# Side-chain swaps in a minibinder against a SnoaL-like domain

The surface covered by the binder is formed by helices, a short stretch of strand and the adjoining loops of a SnoaL-like domain-containing protein from Pseudonocardiaceae. It mixes aromatic and aliphatic side chains with small polar and charged ones. The binder is an 88-residue helical miniprotein.

Target sequence: MGASGDVVRQAYDVFGRGEIDQFIKLLDDSVEWNIPAELPYGGIYRSPEAVVEMMSTISNYYLTRNLEITSFDELDDLVVVRGRHFGKVTDGRDYDAGFAAFFTVHAGRIATMREYVDPGKVILVLDSLKTENAGR

Starting binder sequence: DGMQELAHLLNGKAMNPFSIVAFYGNYRKAKEAGKADAADKILEKLIKEIKEIIEKYKGKEDDEEAQLKFELEVYKAIQEAISELRKL

The predicted pose of the binder on its target:
Amino acid sequence: MGASGDVVRQAYDVFGRGEIDQFIKLLDDSVEWNIPAELPYGGIYRSPEAVVEMMSTISNYYLTRNLEITSFDELDDLVVVRGRHFGKVTDGRDYDAGFAAFFTVHAGRIATMREYVDPGKVILVLDSLKTENAGR
Amino acid sequence: DGMQELAHLLNGKAMNPFSIVAFYGNYRKAKEAGKADAADKILEKLIKEIKEIIEKYKGKEDDEEAQLKFELEVYKAIQEAISELRKL
């Protein structure tokens, strides 16, 4: 595992433990964090502060959100993580969606992240919650 | 610190880490607004409530109904704490 892979593994580790200050320190000040626009919290977030604020809104959609990582692949400053997110949405329905996340790492910090998710497994479930959560 | 304690209490319980992010963001905003003592009291109260919920459901990890109630009670406790922070 090279240095870029170590940064990305650490980011998942500290975030999963809820150590948000440590997570923020792994993001470049000019990070570009790209979430599929089809998700209710989708978009491009261009600072650690914007990323944290976006992640805060995610809590409105999920009761539990578990992660299983199935692969970590590294080529120079590119790290590709494949896995799945699964658990329960806020109305109690189950979800289980595969993802791939593409990171670039510069100077020991995440410079970019772009996520792709199986839309049929997530968007259909979240669209009903989107109607209920529109005022949030 | 208290945020680290909250994170440790919920680690490995398949909670939604984004709920912790949401609390953190509101907690930080309250401290930046000069409301640190009130924010810390809200955090202390939340930690106590989470410990009580964990104890209430201890040993019931294989009971599907109990596990759903546990998850809902934790979610609600965090959301209530966020609401209290926003009122500061």

All structures and binding outcomes here come from computation, and none is measured. Each candidate carries one or more swaps and is compared with the template, meaning the best design up to that point. The first template is the starting binder, which cannot be placed on the target with confidence.

## The first two helices and their connecting loop

The first candidate carries N11D, in the binder's loop between its first and second helices. It is predicted to bind about as strongly as the template. Aspartate keeps the size and shape of asparagine while adding a negative charge. Neither version settles into a reliable position on the target, so there are no contacts to compare, and the swap is not kept.

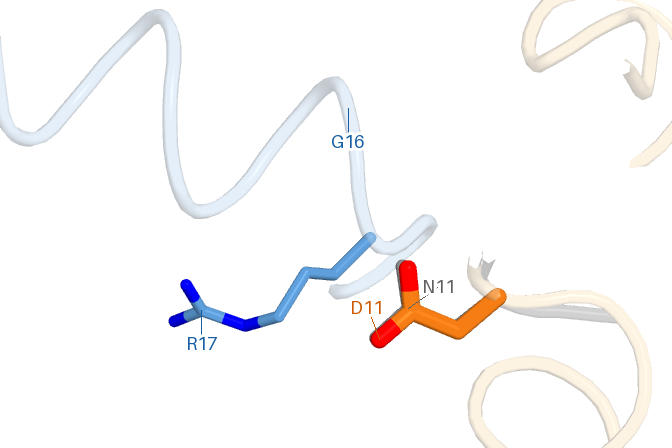
The N11D site near target G16 and R17, with the old side chain in gray, the new one in orange and target residues in blue. Dashes in these pictures mark polar contacts in a single prediction; the description keeps to bonds found in a majority of the models.

The effect of S19E, in the binder's second helix, is to lower the predicted affinity. A small hydroxyl side chain gives way to a longer, acidic one. The binding mode is uncertain both before and after, so the loss cannot be traced to any contact. S19 stays.

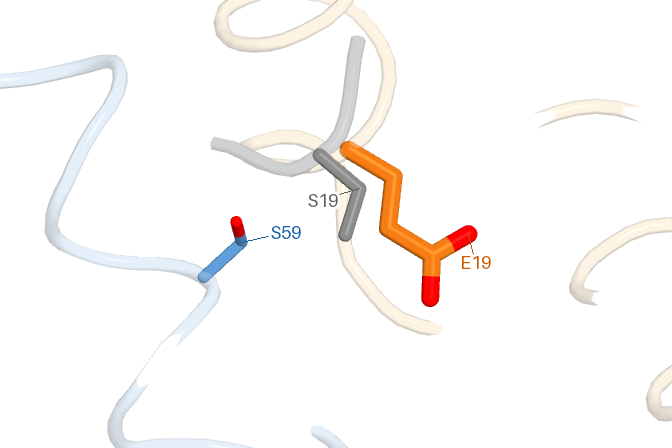
The S19E swap, shown with target S59.

The A7D candidate, altered in the first helix, is expected to lose affinity for the target. Aspartate generally supports a helix less well than alanine and is more costly to bury. Either could matter, but the complex is again too poorly defined to say, and the starting binder remains the template.

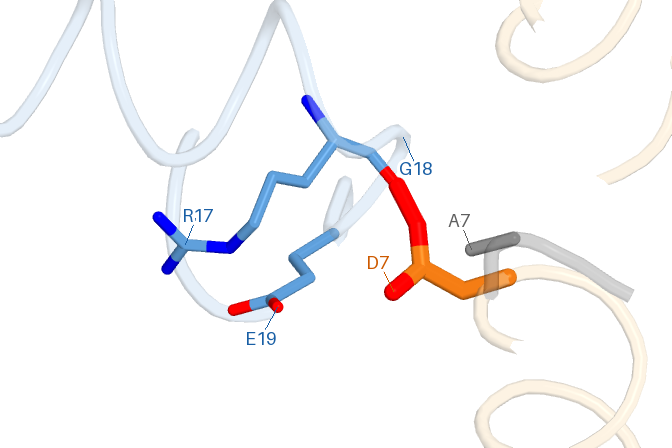
The A7D swap, shown with target R17, G18 and E19.

Judged against the template, the candidate with M15Q in the connecting loop has a firmer predicted hold. With methionine there is no dependable placement, whereas with glutamine a defined interface appears. Binder Q15 lies against target T64 and N66, and its backbone forms a hydrogen bond with the backbone of target R65, in the strand.

A polar amide plausibly suits these threonine and asparagine neighbors better than a hydrophobic methionine does. The bond to R65 uses main-chain atoms, so any help from the side chain in forming it is indirect. M15Q is carried forward.

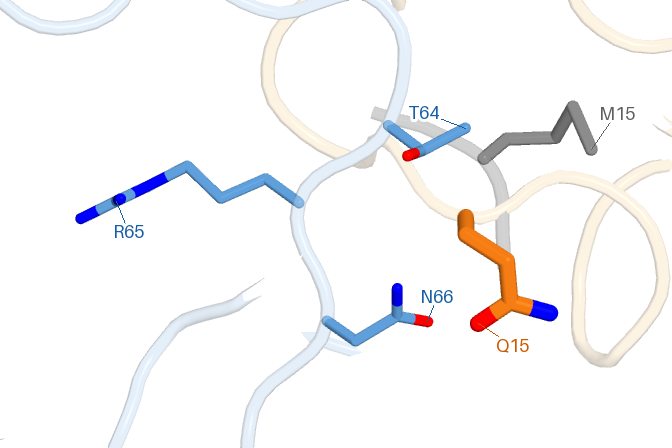
The M15Q swap, shown with target T64, R65 and N66.

## The fourth helix and the loop at position 11

The modeled complex suggests that Y75K, in the binder's fourth helix, tightens binding. The tyrosine forms a hydrogen bond to the backbone of target S59 and rests against target L63 and T90. Lysine gives up that packing but bonds to the backbone of both S59 and Y62. Here a target helix runs into a loop, and such places often expose carbonyl oxygens that a flexible, positively charged donor can reach.

Contacts also shift elsewhere. Binder V21 now meets target S56 and binder L72 meets target L63, while binder Q15 loses touch with target T64 and binder N16 loses its packing and hydrogen bond with target L63. The benefit may therefore involve a reseating of the binder as well as the new bond. Y75K joins the template.

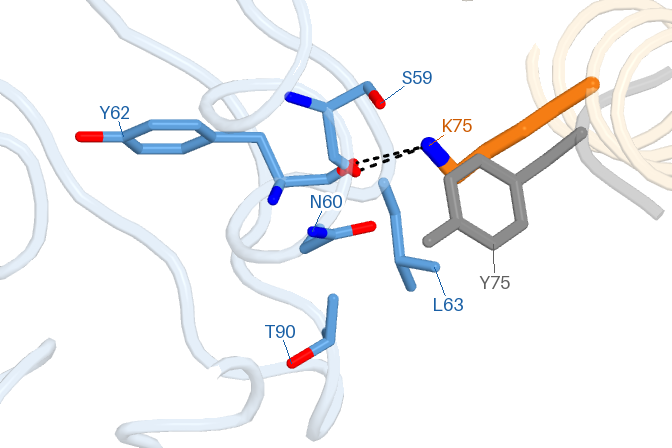
The Y75K swap, shown with target S59, N60, Y62, L63 and T90.

With N11Y, the binder is computed to engage the target about as strongly as the template does. Asparagine touches only target R17, while the larger tyrosine also covers target G16. The contacts of binder Q15 with target T64 and of binder N16 with target L63 return as well. These additions bring no clear advantage, and the template is unchanged.

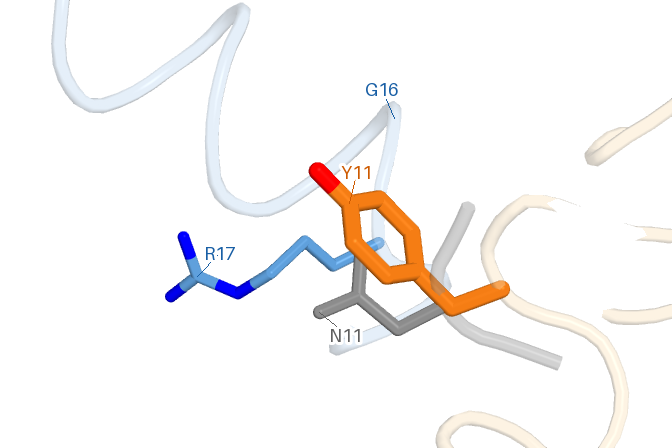
The N11Y swap, shown with target G16 and R17.

The next candidate carries L72K, in the fourth helix, and is predicted to bind more strongly than the template. Both side chains lie against target L63, and the only new contact is between binder Q15 and target T64, so the contacts explain little. Lysine may use its hydrocarbon stem to cover L63 while its charged tip stays in water, which would suit a partly exposed position. L72K is retained.

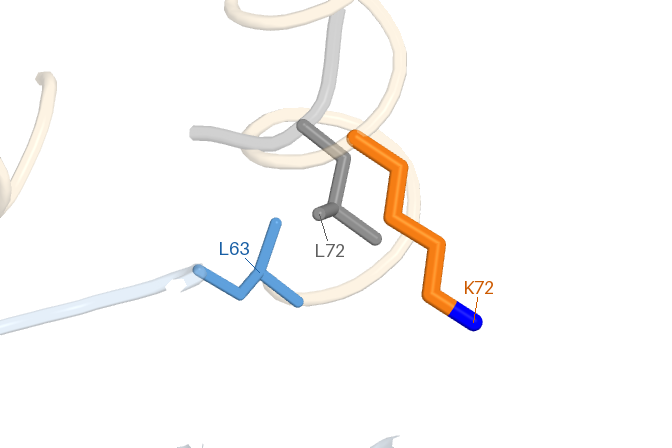
The L72K swap, shown with target L63.

## The second and fourth helices and the neighboring loop

Introducing F18Y in the binder's second helix leaves the predicted affinity essentially unchanged. Phenylalanine sits among target F15, M55, I58, S59 and R65, and tyrosine keeps the same neighbors. Its hydroxyl gains no hydrogen bond, which suggests that the shared aromatic ring is what fits this largely hydrophobic patch. The template keeps F18.

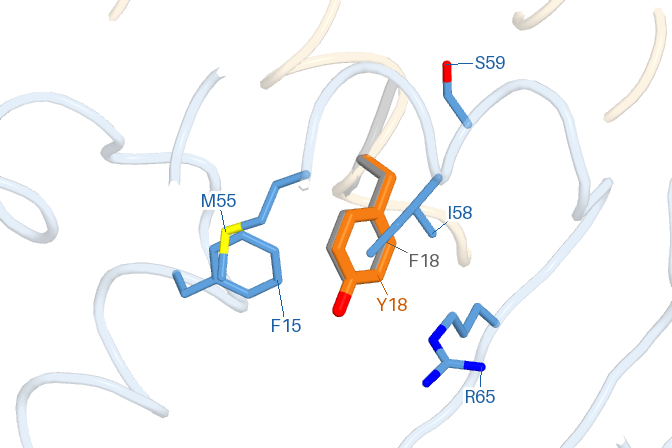
The F18Y swap, shown with target F15, M55, I58, S59 and R65.

The K75L candidate is expected to lose affinity. Leucine reaches target L63 but cannot replace the hydrogen bond from lysine to the backbone of target S59. Since the earlier tyrosine also touches L63 and also ranks below lysine, polar contact with the target backbone appears to be worth more here than hydrophobic packing. K75 stays.

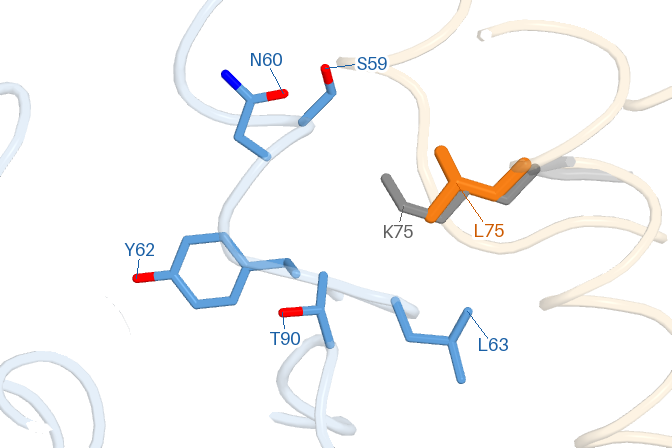
The K75L swap, shown with target S59, N60, Y62, L63 and T90.

When N11Y is tried again, on the template that now contains K72, the modeled hold on the target is firmer. As before, tyrosine extends the contact from target R17 alone to G16 and R17. Glycine leaves its backbone open to a flat ring, and arginine offers a long side chain to lie against.

The local contacts match those of the earlier attempt, so they do not explain the different result. The value of a swap can evidently depend on the rest of the binder. This time N11Y is carried forward.

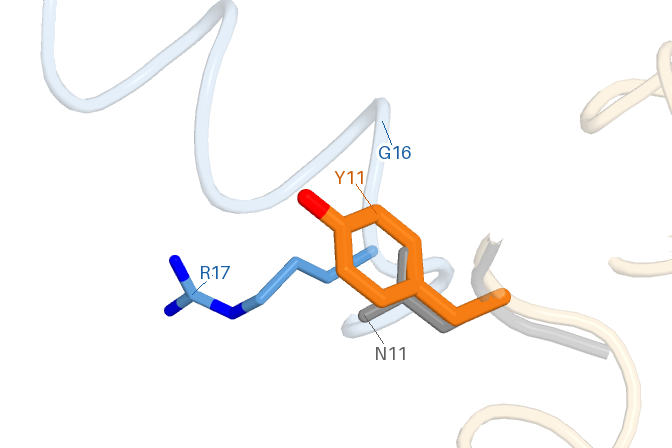
The N11Y swap on the K72 template, shown with target G16 and R17.

Modeling suggests that A22S and Y24Q in the second helix, together with L68Y in the fourth, loosen binding substantially. Binder position 22 touches target S56 as either alanine or serine. At position 68, tyrosine keeps leucine's contacts with target L63 and K88 and adds target G92.

The greatest change in contacts is at binder position 24. Tyrosine spreads over target I20, D21, I24 and V52 and forms a hydrogen bond to D21, while glutamine keeps only I20 and bonds to the backbone of target G18. Binder I20 also loses contact with target G18. Removing the ring from a mostly hydrophobic patch is a plausible cause, but none of these swaps is tested alone. All three are discarded.

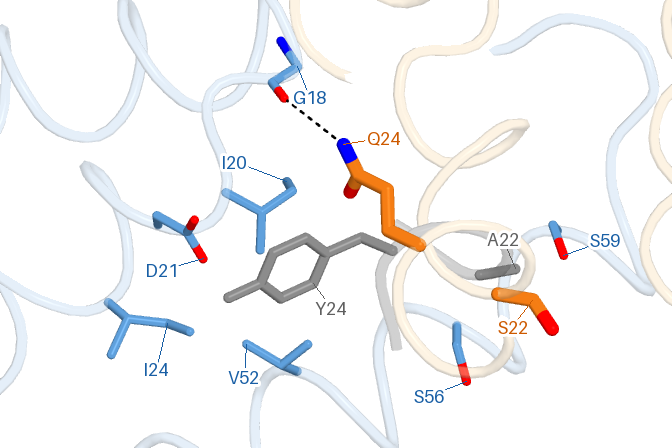
The Y24Q and A22S swaps, shown with target G18, I20, D21, I24, V52, S56 and S59.

The K75G candidate is computed to engage the target far less strongly than the template. The hydrogen bonds to the backbone of target S59 and Y62 disappear, and glycine makes no lasting contact in their place. It also tends to destabilize helices, which may add to the penalty. Lysine is retained.

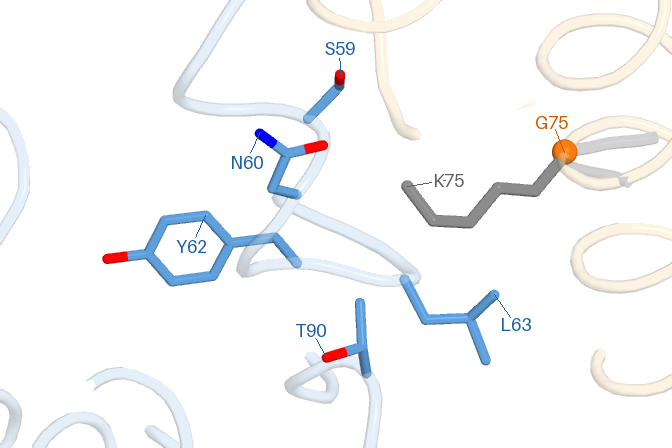
The K75G swap, shown with target S59, N60, Y62, L63 and T90.

A candidate combining P17T and G25V, both in the second helix, is predicted to bind more strongly than the template. Threonine preserves proline's contact with target F15. Glycine at position 25 has no consistent partner, whereas valine reaches target V52 and S56. Binder I20 loses its contact with target G18.

Filling the space beside V52 with a small hydrophobic group is a reasonable explanation, though replacing proline and glycine may also alter the helix itself. The contributions cannot be separated, and both swaps enter the template.

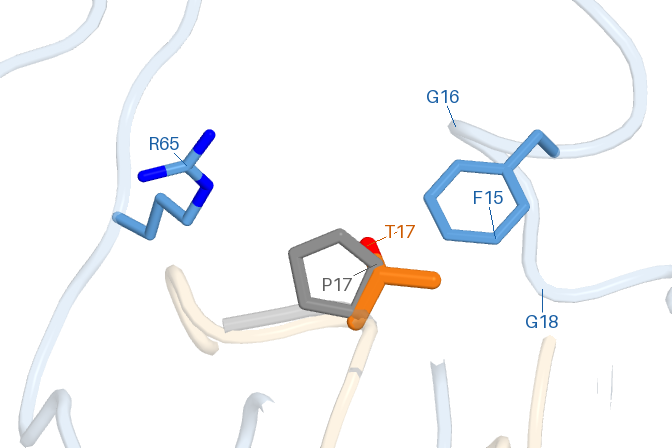
The P17T swap, shown with target F15, G16, G18 and R65.

The combined effect of F18Y and R28T in the second helix and K45R in the third is to raise the predicted affinity. Binder Y18 has the same neighbors as the phenylalanine, and position 45 makes no persistent target contact with either side chain. Threonine at position 28 gives up arginine's salt bridge to target D21, and binder Y24 loses its hydrogen bond to the same aspartate.

The contacts do not account for the gain. F18Y alone is neutral on an earlier template, and no single swap can be credited here, although the polar links to D21 appear dispensable in this setting. All three swaps are kept.

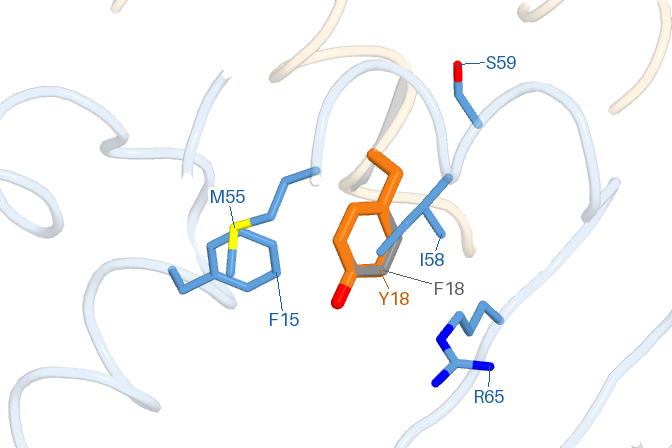
The F18Y swap, shown with target F15, M55, I58, S59 and R65.

## The target strand and flanking loops

The Q15T candidate, altered in the binder's loop, is expected to keep roughly the affinity of the template. Glutamine touches target T64 and N66, while threonine touches R65 and N66, and both versions form a hydrogen bond to the R65 backbone. Binder N16 and E71 lose their contacts with target L63, including the hydrogen bond from N16, at no evident cost. Either polar residue seems able to support the link to the strand, and Q15 stays.

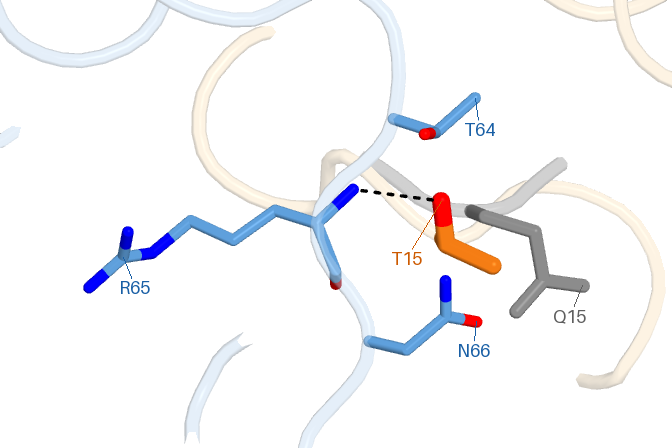
The Q15T swap, shown with target T64, R65 and N66.

Relative to the template, the candidate with A7Q in the first helix and E71D in the fourth has a much looser predicted hold. Alanine touches only target G18. Glutamine adds packing against target R17 and a hydrogen bond to its backbone, but neighboring binder H8 loses its hydrogen bond to target E19. Aspartate at position 71 keeps glutamate's contacts with target L63 and T64, and binder K75 now touches L63 too.

The larger residue at position 7 might displace the first helix, or the shorter aspartate might fit or support the fourth helix less well. The pair does not distinguish these possibilities, and neither swap is kept.

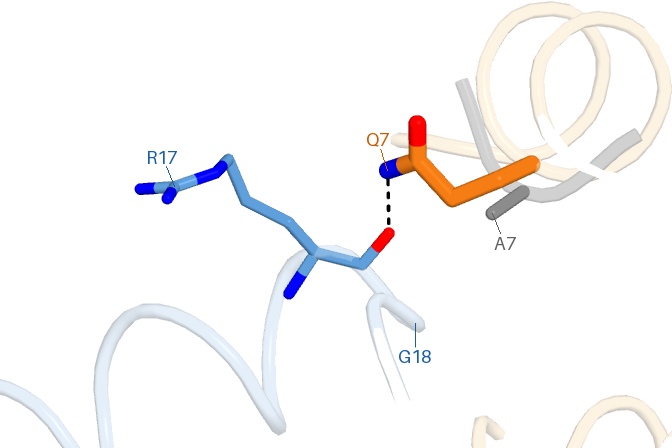
The A7Q swap, shown with target R17 and G18.

## The resulting interface

The best design carries N11Y, M15Q, P17T, F18Y, G25V, R28T, K45R, L72K and Y75K. It is predicted to bind far better than the starting binder, and its modeled interface is confident.

Final binder sequence: DGMQELAHLLYGKAQNTYSIVAFYVNYTKAKEAGKADAADKILERLIKEIKEIIEKYKGKEDDEEAQLKFEKEVKKAIQEAISELRKL

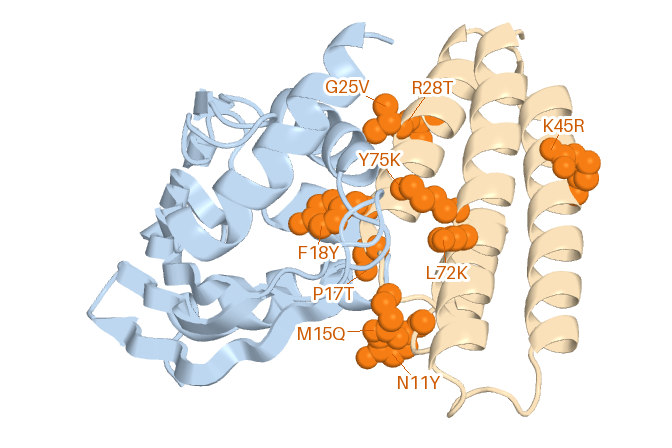
The whole final complex, with the target in pale blue, the binder in pale orange and side chains that differ from the start as orange spheres.

## What the predictions favor against this target

The predictions favor a largely hydrophobic face on the binder's second helix. Position 18 accepts phenylalanine or tyrosine against target F15, M55 and I58, and binder V21 adjoins it over target F15, I20, M55 and S56. Binder Y24 covers target I20, I24 and V52, and binder V25 meets target V52 and S56, though the evidence for these two comes from combined swaps. At the rim, binder K29 forms a salt bridge with target E53.

In the binder's loop, the models favor glutamine or threonine at position 15, bonded to the target R65 backbone. Binder N16 bonds to the backbone of target Y62 and L63, and tyrosine at position 11 can help by covering target G16 and R17. On the fourth helix, L68, E71 and K72 surround target L63, with lysine preferred to leucine at position 72. Position 75 does best with lysine, a long, charged donor that reaches the backbone of target S59 and Y62.

The predictions argue against leucine and especially glycine at binder position 75, and against the combinations A22S/Y24Q/L68Y and A7Q/E71D. More tentatively, they disfavor aspartate at position 7 and glutamate at position 19, both tested before the binding mode is defined. Extra contacts alone are no assurance of stronger predicted binding on this surface.